# Side chains at the interface of a minibinder and an ArsR regulator

Our target was an ArsR family transcriptional regulator from Chloroflexota.

Target sequence: MSTREAQAIALKAKLYRGFADPSRLSILEALREGALTVSTIVEKTGLSRTNVSNHLRCLSDCDLVTSESQGRYTLYQLSHPKIAALFTLTEEILRDIARGIYECTNYTGEHPSFEEKSSANEQ

Starting minibinder sequence: GPKKMSVEEFKKHYPELPEEITKMMKEGTPMKEIIDAQAKYLAKEALAGKLELNDFWDQLMFLDNYNPGSEVIKEAQELAERKEKEENQ

The two are predicted to dock like this:
């Protein structure tokens, strides 16, 4: 594996680590339609103010979110419009494979570590 | 990098400041201390019911961008959380 290929893999992993939390995904979903204040993100996600604020710092560190001042407030937005496109594509993939996942989860008594009640919202 | 705030830019964001903070600016107080004083003032207004919780938090996030890691701002955010919890009971 070339040095350039190894660097590209590391960057992809960093990007995906930014997505790898249901709370962070919920925040990014709220931002798909435009820039929002923390309070509006709180309202849309149902997460606590501290939780949203901490995740926004994390998302900014991963370059998934940017911010701009407007008056005495900060507006947060997706750093790139293709992040929203990526989520649309993810939803298409999930529609294709989710039937198999749901049929498998009728097998009870065990809980997949990555799934379940934290993702039980409509979108 | 960390955002920087001049006295003139701060006045644009807060055109009406408490007398105490205006005095601090005239005395050449470091901007980080002025930001912390504003966070304390906002906390006082929120406790008095003069500032809604959402507005209080949004302004704290704005101030935090110019004074990240401030213990004063962190304490004000903790106050907002306690107040919200009490209102939900």
């Amino acid at each position: 594996m070339s040095t350039r290929e190894a660097q590209a893999i590391a960057l992809k992993a960093k990007l995906y680590r930014g997505f790898a939390d249901p709370s962070r995904l919920s925040i990014l979903e709220a931002l798909r339609e435009g820039a929002l204040t923390v309070s509006t993100i709180v309202e849309k996600t149902g997460l606590s103010r501290t939780n949203v604020s901490n995740h926004l710092r994390c998302l900014s560190d991963c370059d998934l979110v940017t911010s701009e001042s407007q008056g005495r407030y900060t507006l947060y937005q997706l750093s790139h419009p293709k992040i929203a496109a990526l989520f649309t594509l993810t939803e298409e993939i999930l529609r294709d494979i989710a039937r198999g996942i749901y049929e498998c989860t009728n097998y009870t008594g065990e809980h997949p570590s990555f799934e379940e009640k934290s993702s039980a919202n409509e979108q | 990098g960390p955002k920087k705030m001049s006295v003139e830019e701060f006045k644009k964001h807060y055109p009406e400041l408490p007398e105490e903070i205006t005095k601090m600016m005239k005395e050449g107080t470091p901007m980080k201390e002025i930001i912390d004083a504003q966070a304390k003032y906002l906390a006082k207004e929120a406790l008095a019911g003069k500032l809604e919780l959402n507005d209080f938090w949004d302004q704290l996030m704005f101030l935090d961008n110019y004074n990240p890691g401030s213990e004063v701002i962190k304490e004000a955010q903790e106050l907002a959380e306690r107040k919200e919890k009490e209102e939900n009971q």

Every structure and outcome here came from computational prediction, and none was confirmed by experiment.

## 1. Phe62Gln

For the Phe62Gln mutant, predicted binding was better than for the starting design. In helix 4 of the binder, the phenylalanine had rested against the target's Ser69, Arg72 and Tyr73. Glutamine still lay against Arg72 and Tyr73, and it added hydrogen bonds to Ser69, Thr74 and the backbone of Gly71 and Arg72. Nearby, binder Asn65 gained a hydrogen bond to target Tyr76.

An amide can both donate and accept hydrogen bonds, which likely suited this patch of hydroxyls and exposed backbone. The mutant became our reference, the best design so far and the basis for the next comparison.

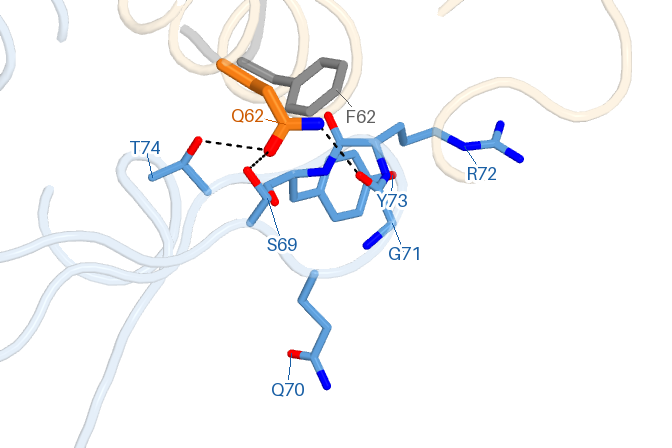
Phe62Gln beside target Ser69 through Thr74, with the old side chain in gray, the new one in orange and target residues in blue. The close-ups each come from a single predicted structure, whose polar contacts are dashed; the discussion ignores those that don't recur across predictions.

## 2. Asn54Leu

Asn54Leu probably left the binder holding the target far less tightly than the reference, according to the prediction. This helix 4 asparagine had hydrogen-bonded to target Arg49 and sat against target Ser39, bonding to it through the binder's backbone. With leucine, the binder could not be placed reliably, so we had no new contacts to read. Losing the polar link to Arg49 was one plausible cause, and Asn54 stayed.

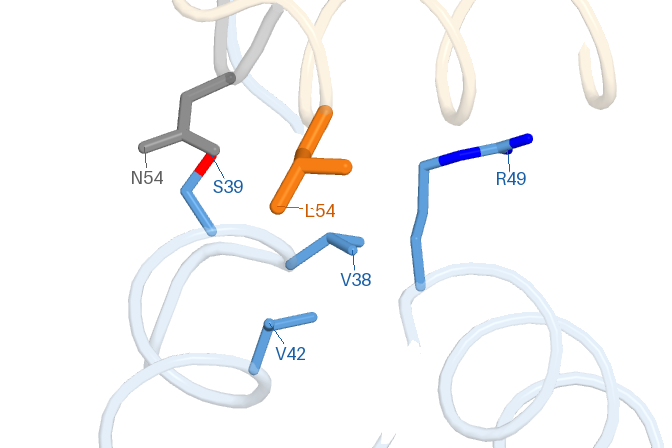
Asn54Leu with target Val38, Ser39, Val42 and Arg49.

## 3. Asp58Leu

Think of Asp58Leu as a large downgrade to predicted binding. One turn further along helix 4, the aspartate had hydrogen-bonded to both the side chain and the backbone of target Ser39, while also touching Tyr73. Again the mutant gave no dependable arrangement of the complex. Leucine branches much as aspartate does but cannot accept those bonds, so shape alone was apparently not enough. The reference stood.

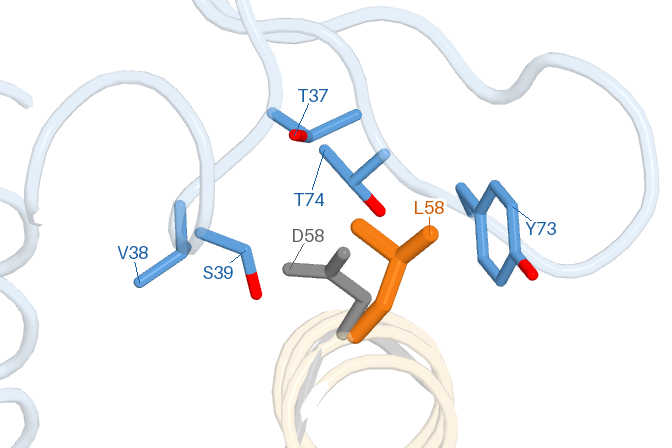
Asp58Leu laid onto the reference pose, near target Thr37, Val38, Ser39 and Tyr73.

## 4. Asn65Lys

Applied to this binder, Asn65Lys was predicted to be roughly neutral for binding. The asparagine, also in helix 4, had hydrogen-bonded to Thr74 and Tyr76 on a target strand. Lysine bonded to target Ser67 instead. One polar attachment seemed to make up for the other, and with no clear gain the mutation was not carried forward.

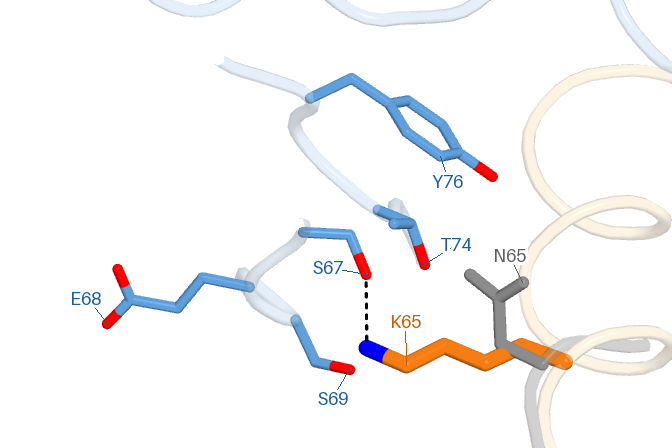
Asn65Lys with target Ser67, Ser69, Thr74 and Tyr76.

## 5. Asn65Trp

For the Asn65Trp mutant, the modelled interface bound far worse. Tryptophan gave up the bonds to target Thr74 and Tyr76 and only grazed Ser67. Binder Gln62 also traded its bond to the target backbone at Arg72 for one at Tyr73. Taken with the lysine result, this suggested that position 65 could change polar partners but did poorly with a bulky ring that found none. Asparagine remained.

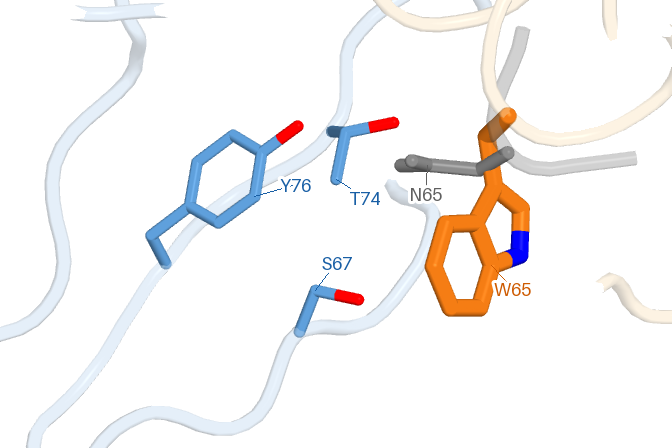
Asn65Trp with target Ser67, Thr74 and Tyr76.

## 6. Trp57Glu

Trp57Glu was expected to leave the binder gripping less tightly. From helix 4, the tryptophan had covered the target's Val38, Arg49 and Thr50 and hydrogen-bonded to Ser53. Glutamate kept only Arg49, touching it and making a backbone hydrogen bond, while binder Asp58 picked up contact with target Thr37.

You might expect an acid beside an arginine to form a salt bridge, but none appeared. The broad indole surface was presumably worth more than the charge, and Trp57 stayed.

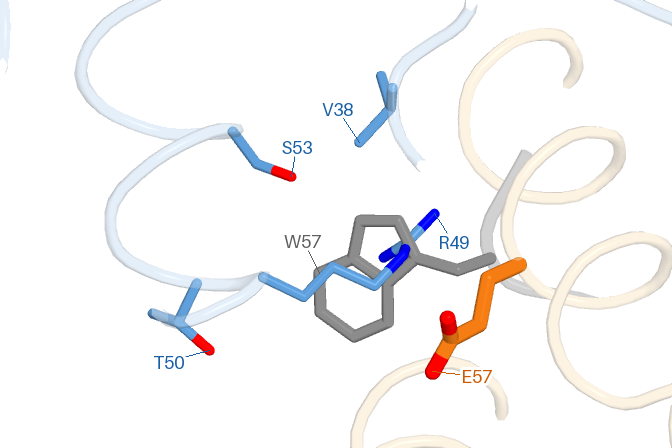
Trp57Glu with target Val38, Arg49, Thr50 and Ser53.

## 7. Trp57Leu

Think of Trp57Leu as a steep downgrade in computed binding. Leucine reached only target Arg49, and a new salt bridge from binder Asp58 to that arginine did not rescue the mutant. So hydrophobicity alone did not seem sufficient. Both replacements had lost Val38, Thr50 and Ser53 on the target, pointing to tryptophan's reach and its hydrogen bond. The reference was unchanged.

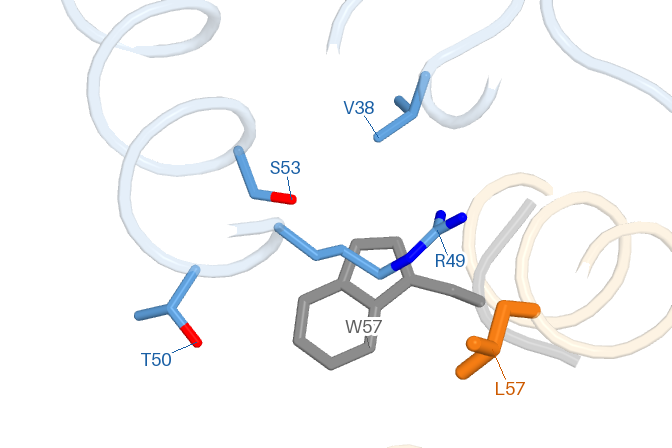
Trp57Leu with target Val38, Arg49, Thr50 and Ser53.

## 8. Asp55Val

Applied to the reference, Asp55Val was predicted to be highly detrimental to binding. This helix 4 aspartate had leaned on target Tyr73 and hydrogen-bonded to it. Valine yielded no trustworthy placement, so any explanation was tentative. Its side chain cannot make that bond, and its branching close to the backbone is unfavorable in helices. The mutation was dropped.

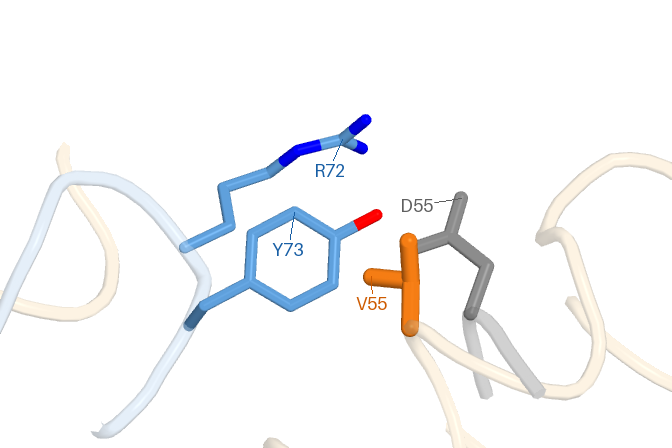
Asp55Val with target Arg72 and Tyr73.

## 9. Asp58Gly

For the Asp58Gly mutant, predicted binding was far worse. Glycine removed the side chain that had held target Ser39 and touched Tyr73, and the binder's position became uncertain. Glycine may also have loosened helix 4. But leucine, a good helix former, had failed here too, so the missing carboxylate was the simpler shared explanation. Asp58 was retained.

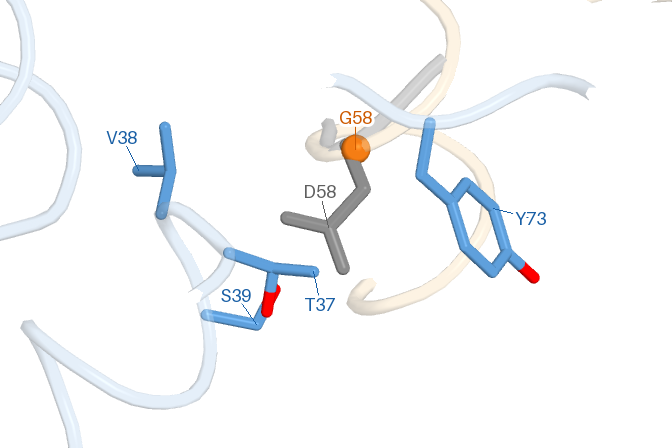
Asp58Gly laid onto the reference pose, near target Thr37, Val38, Ser39 and Tyr73.

## 10. Gln77Phe

Gln77Phe probably tightened binding, going by the prediction. In helix 5, the glutamine had made no lasting contact with the target, and phenylalanine merely brushed target Arg57. The other changes came elsewhere. Binder Asp55 gained a salt bridge to target Arg72, binder Glu84 settled against target Arg49, and binder Trp57 lost contact with target Val38.

The ring may have adjusted how the binder's helices sat together, since its own contact hardly explained the gain. This mutant, carrying Gln62 and Phe77, became the reference.

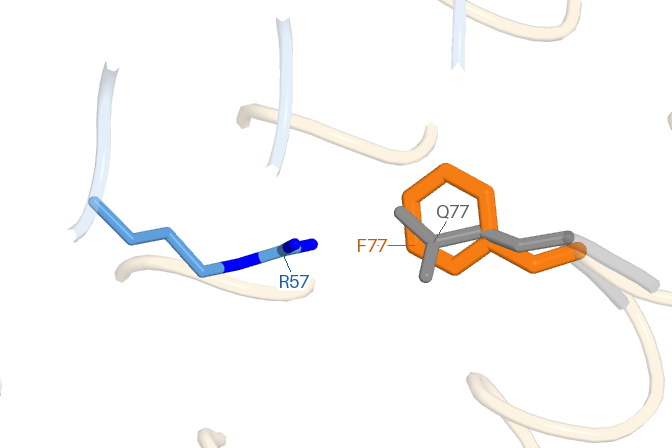
Gln77Phe with target Arg57.

## 11. Gln62Tyr

Think of Gln62Tyr as a downgrade to modelled binding, relative to that new reference. Tyrosine lay against target Ser69, Arg72 and Tyr73, as the original phenylalanine had, and made none of glutamine's hydrogen bonds. The binder also lost the links from Asp55 to target Arg72 and from Asn65 to target Tyr76, although its His13 now touched Arg72. A ring, even with a hydroxyl, seemed a poor substitute for the amide, and Gln62 stayed.

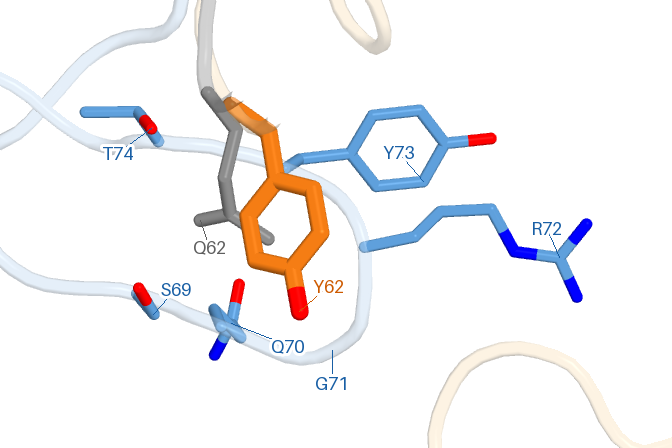
Gln62Tyr with target Ser69 through Thr74.

## 12. Glu84Gln

In this binder, Glu84Gln was predicted to be detrimental to binding. The helix 5 glutamate had lain alongside target Arg49 and formed a salt bridge with it, whereas glutamine made only a hydrogen bond. Because these side chains are nearly the same size, the comparison pointed to the negative charge as the useful feature. The reference kept Glu84.

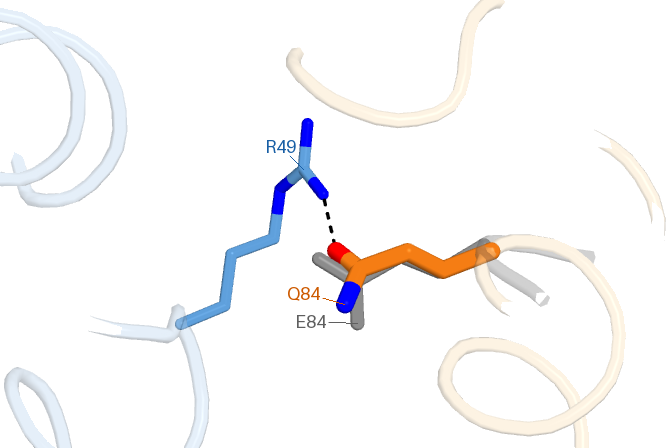
Glu84Gln with target Arg49.

## 13. Gln38Leu

For the Gln38Leu mutant, the computed interface bound far worse. Neither residue at this position in binder helix 3 touched the target consistently. Yet the binder shifted, and target Arg72 lost both its salt bridge with binder Asp55 and its backbone bond with binder Gln62. Direct contacts could not explain the shift, which may have arisen within the binder's fold. The mutation was discarded.

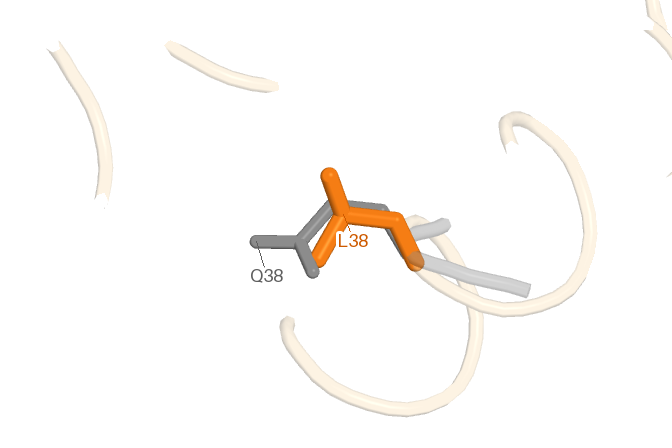
Gln38Leu, with the old binder laid onto the new pose and no target residue near enough to draw.

## 14. Leu53Phe

Leu53Phe was expected to leave the binder attached much less tightly. Leucine, in helix 4, had nestled against target Arg49, while phenylalanine found no stable target contact. Binder Trp57 regained target Val38, without making up the loss. The larger, flatter ring perhaps could not fit where leucine had, so Leu53 stayed.

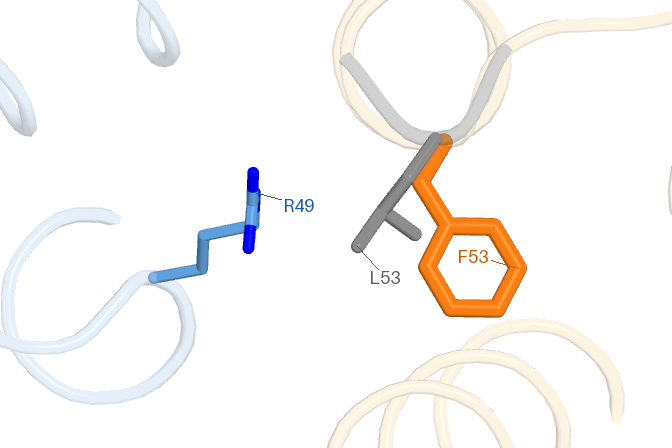
Leu53Phe with target Arg49.

## 15. Asp55Asn

Think of Asp55Asn as a major downgrade to predicted binding. Asparagine preserved the hydrogen bond and the packing with target Tyr73, and binder Trp57 again picked up target Val38. What disappeared was the salt bridge to target Arg72. With the shape almost unchanged, charge was the likely reason, which also fitted the earlier result with valine. Aspartate remained.

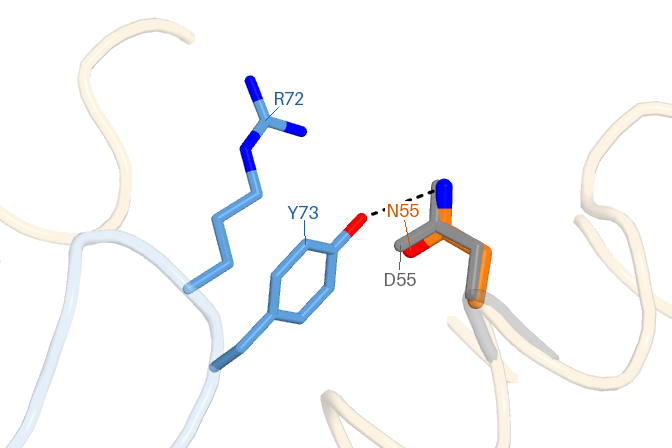
Asp55Asn with target Arg72 and Tyr73.

## 16. Phe77Trp

Applied to the reference, Phe77Trp was predicted to harm binding severely. Where phenylalanine had skimmed target Arg57, tryptophan hydrogen-bonded to target Thr50 and pressed against Ser53. Binder Met61 also reached target Tyr76. However, the salt bridge from binder Asp55 to target Arg72 was gone. The bigger ring may have gained its local contacts at the expense of the fit elsewhere, and Phe77 was kept.

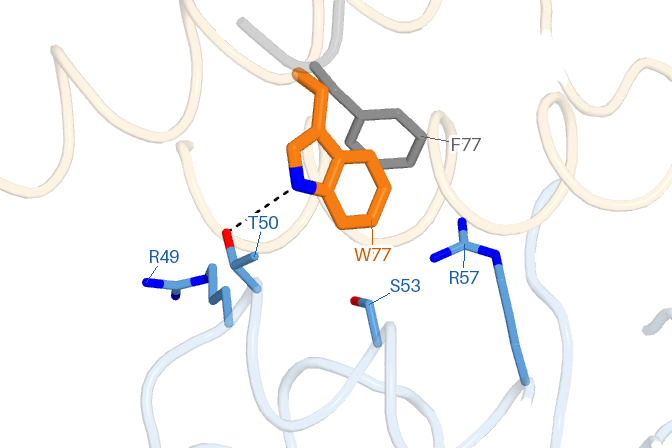
Phe77Trp with target Arg49, Thr50, Ser53 and Arg57.

## 17. Glu84Leu

For the Glu84Leu mutant, modelled binding was far worse. Leucine lost the salt bridge and scarcely reached target Arg49. That arginine left binder Leu53, lay against binder Asn54 and paired with binder Asp58, while Asn54 lost its hold on target Ser39.

Glu84 may therefore have helped keep Arg49 in position. Glutamine could still offer it a hydrogen bond and leucine could not, consistent with the larger penalty here. The reference stood.

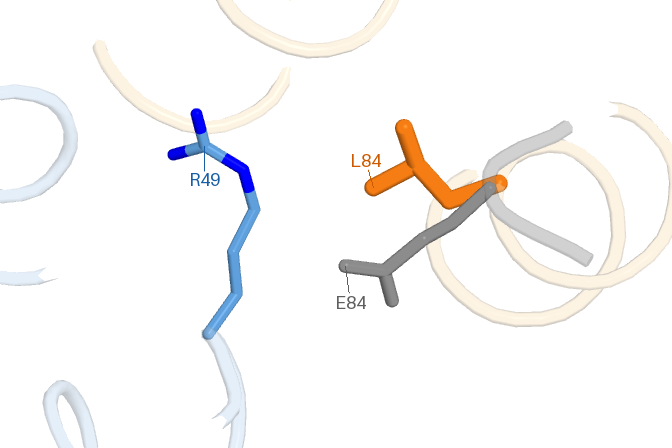
Glu84Leu with target Arg49.

## 18. Tyr14Phe

Tyr14Phe probably left the binder holding on far less tightly, the prediction indicated. In this binder loop, either ring rested on target Arg72. Without the hydroxyl, though, that arginine lost its salt bridge to binder Asp55 and its backbone bond to binder Gln62, gaining a backbone-to-backbone bond with binder His13. The hydroxyl had shown no bond to the target itself, so it may have helped organize its surroundings. Tyr14 stayed.

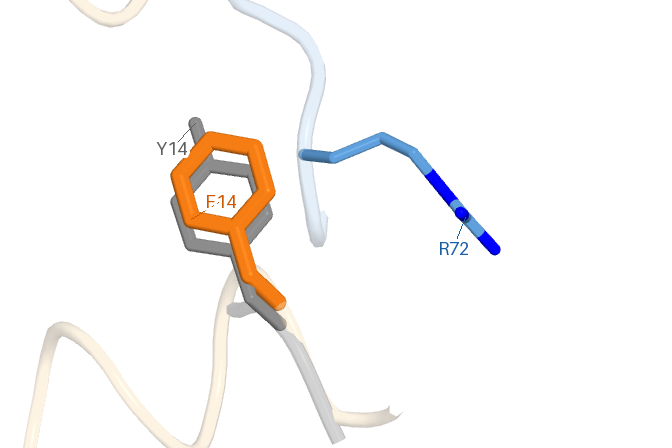
Tyr14Phe with target Arg72.

## What the predictions favored

The best design overall was mutant 10, Phe62Gln/Gln77Phe. Its interface was confidently modelled, and its predicted binding was far better than that of the starting design.

Final sequence: GPKKMSVEEFKKHYPELPEEITKMMKEGTPMKEIIDAQAKYLAKEALAGKLELNDFWDQLMQLDNYNPGSEVIKEAFELAERKEKEENQ

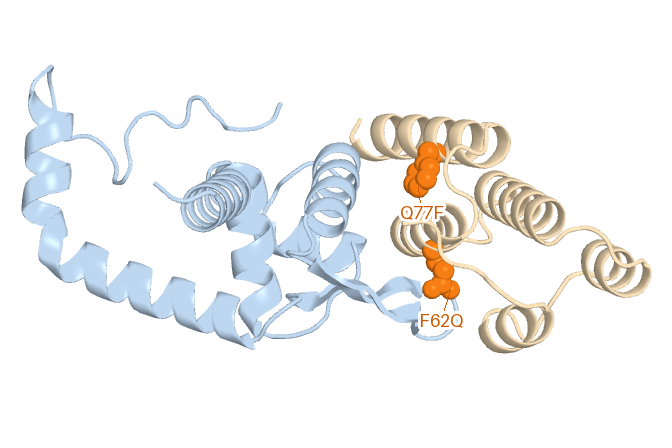
The whole final complex, with the target in pale blue, the binder in pale orange and the Phe62Gln/Gln77Phe side chains as orange spheres.

So what did this target want? The predictions favored an interface carried mainly by binder helix 4, with polar side chains matched to the target's hydroxyls and backbone. That meant Asn54 and Asp58 at target Ser39, Gln62 along target Ser69 to Thr74, and a hydrogen-bonding residue such as asparagine or lysine at binder position 65. They also favored acids facing the arginines, with binder Asp55 at target Arg72 and binder Glu84 at target Arg49.

For packing, the preferred binder residues were Leu53 and the broad Trp57 beside target Arg49, and Tyr14, hydroxyl included, beside target Arg72. The binder's Phe77 and Gln38 seemed to help indirectly.

The changes to avoid, by these predictions, were putting hydrophobic residues at the polar anchors, neutralizing those acids, shrinking Trp57, and enlarging Leu53 or Phe77. Once the salt bridge from binder Asp55 to target Arg72 had formed, every mutant that lost it was predicted to bind worse, whatever it gained elsewhere.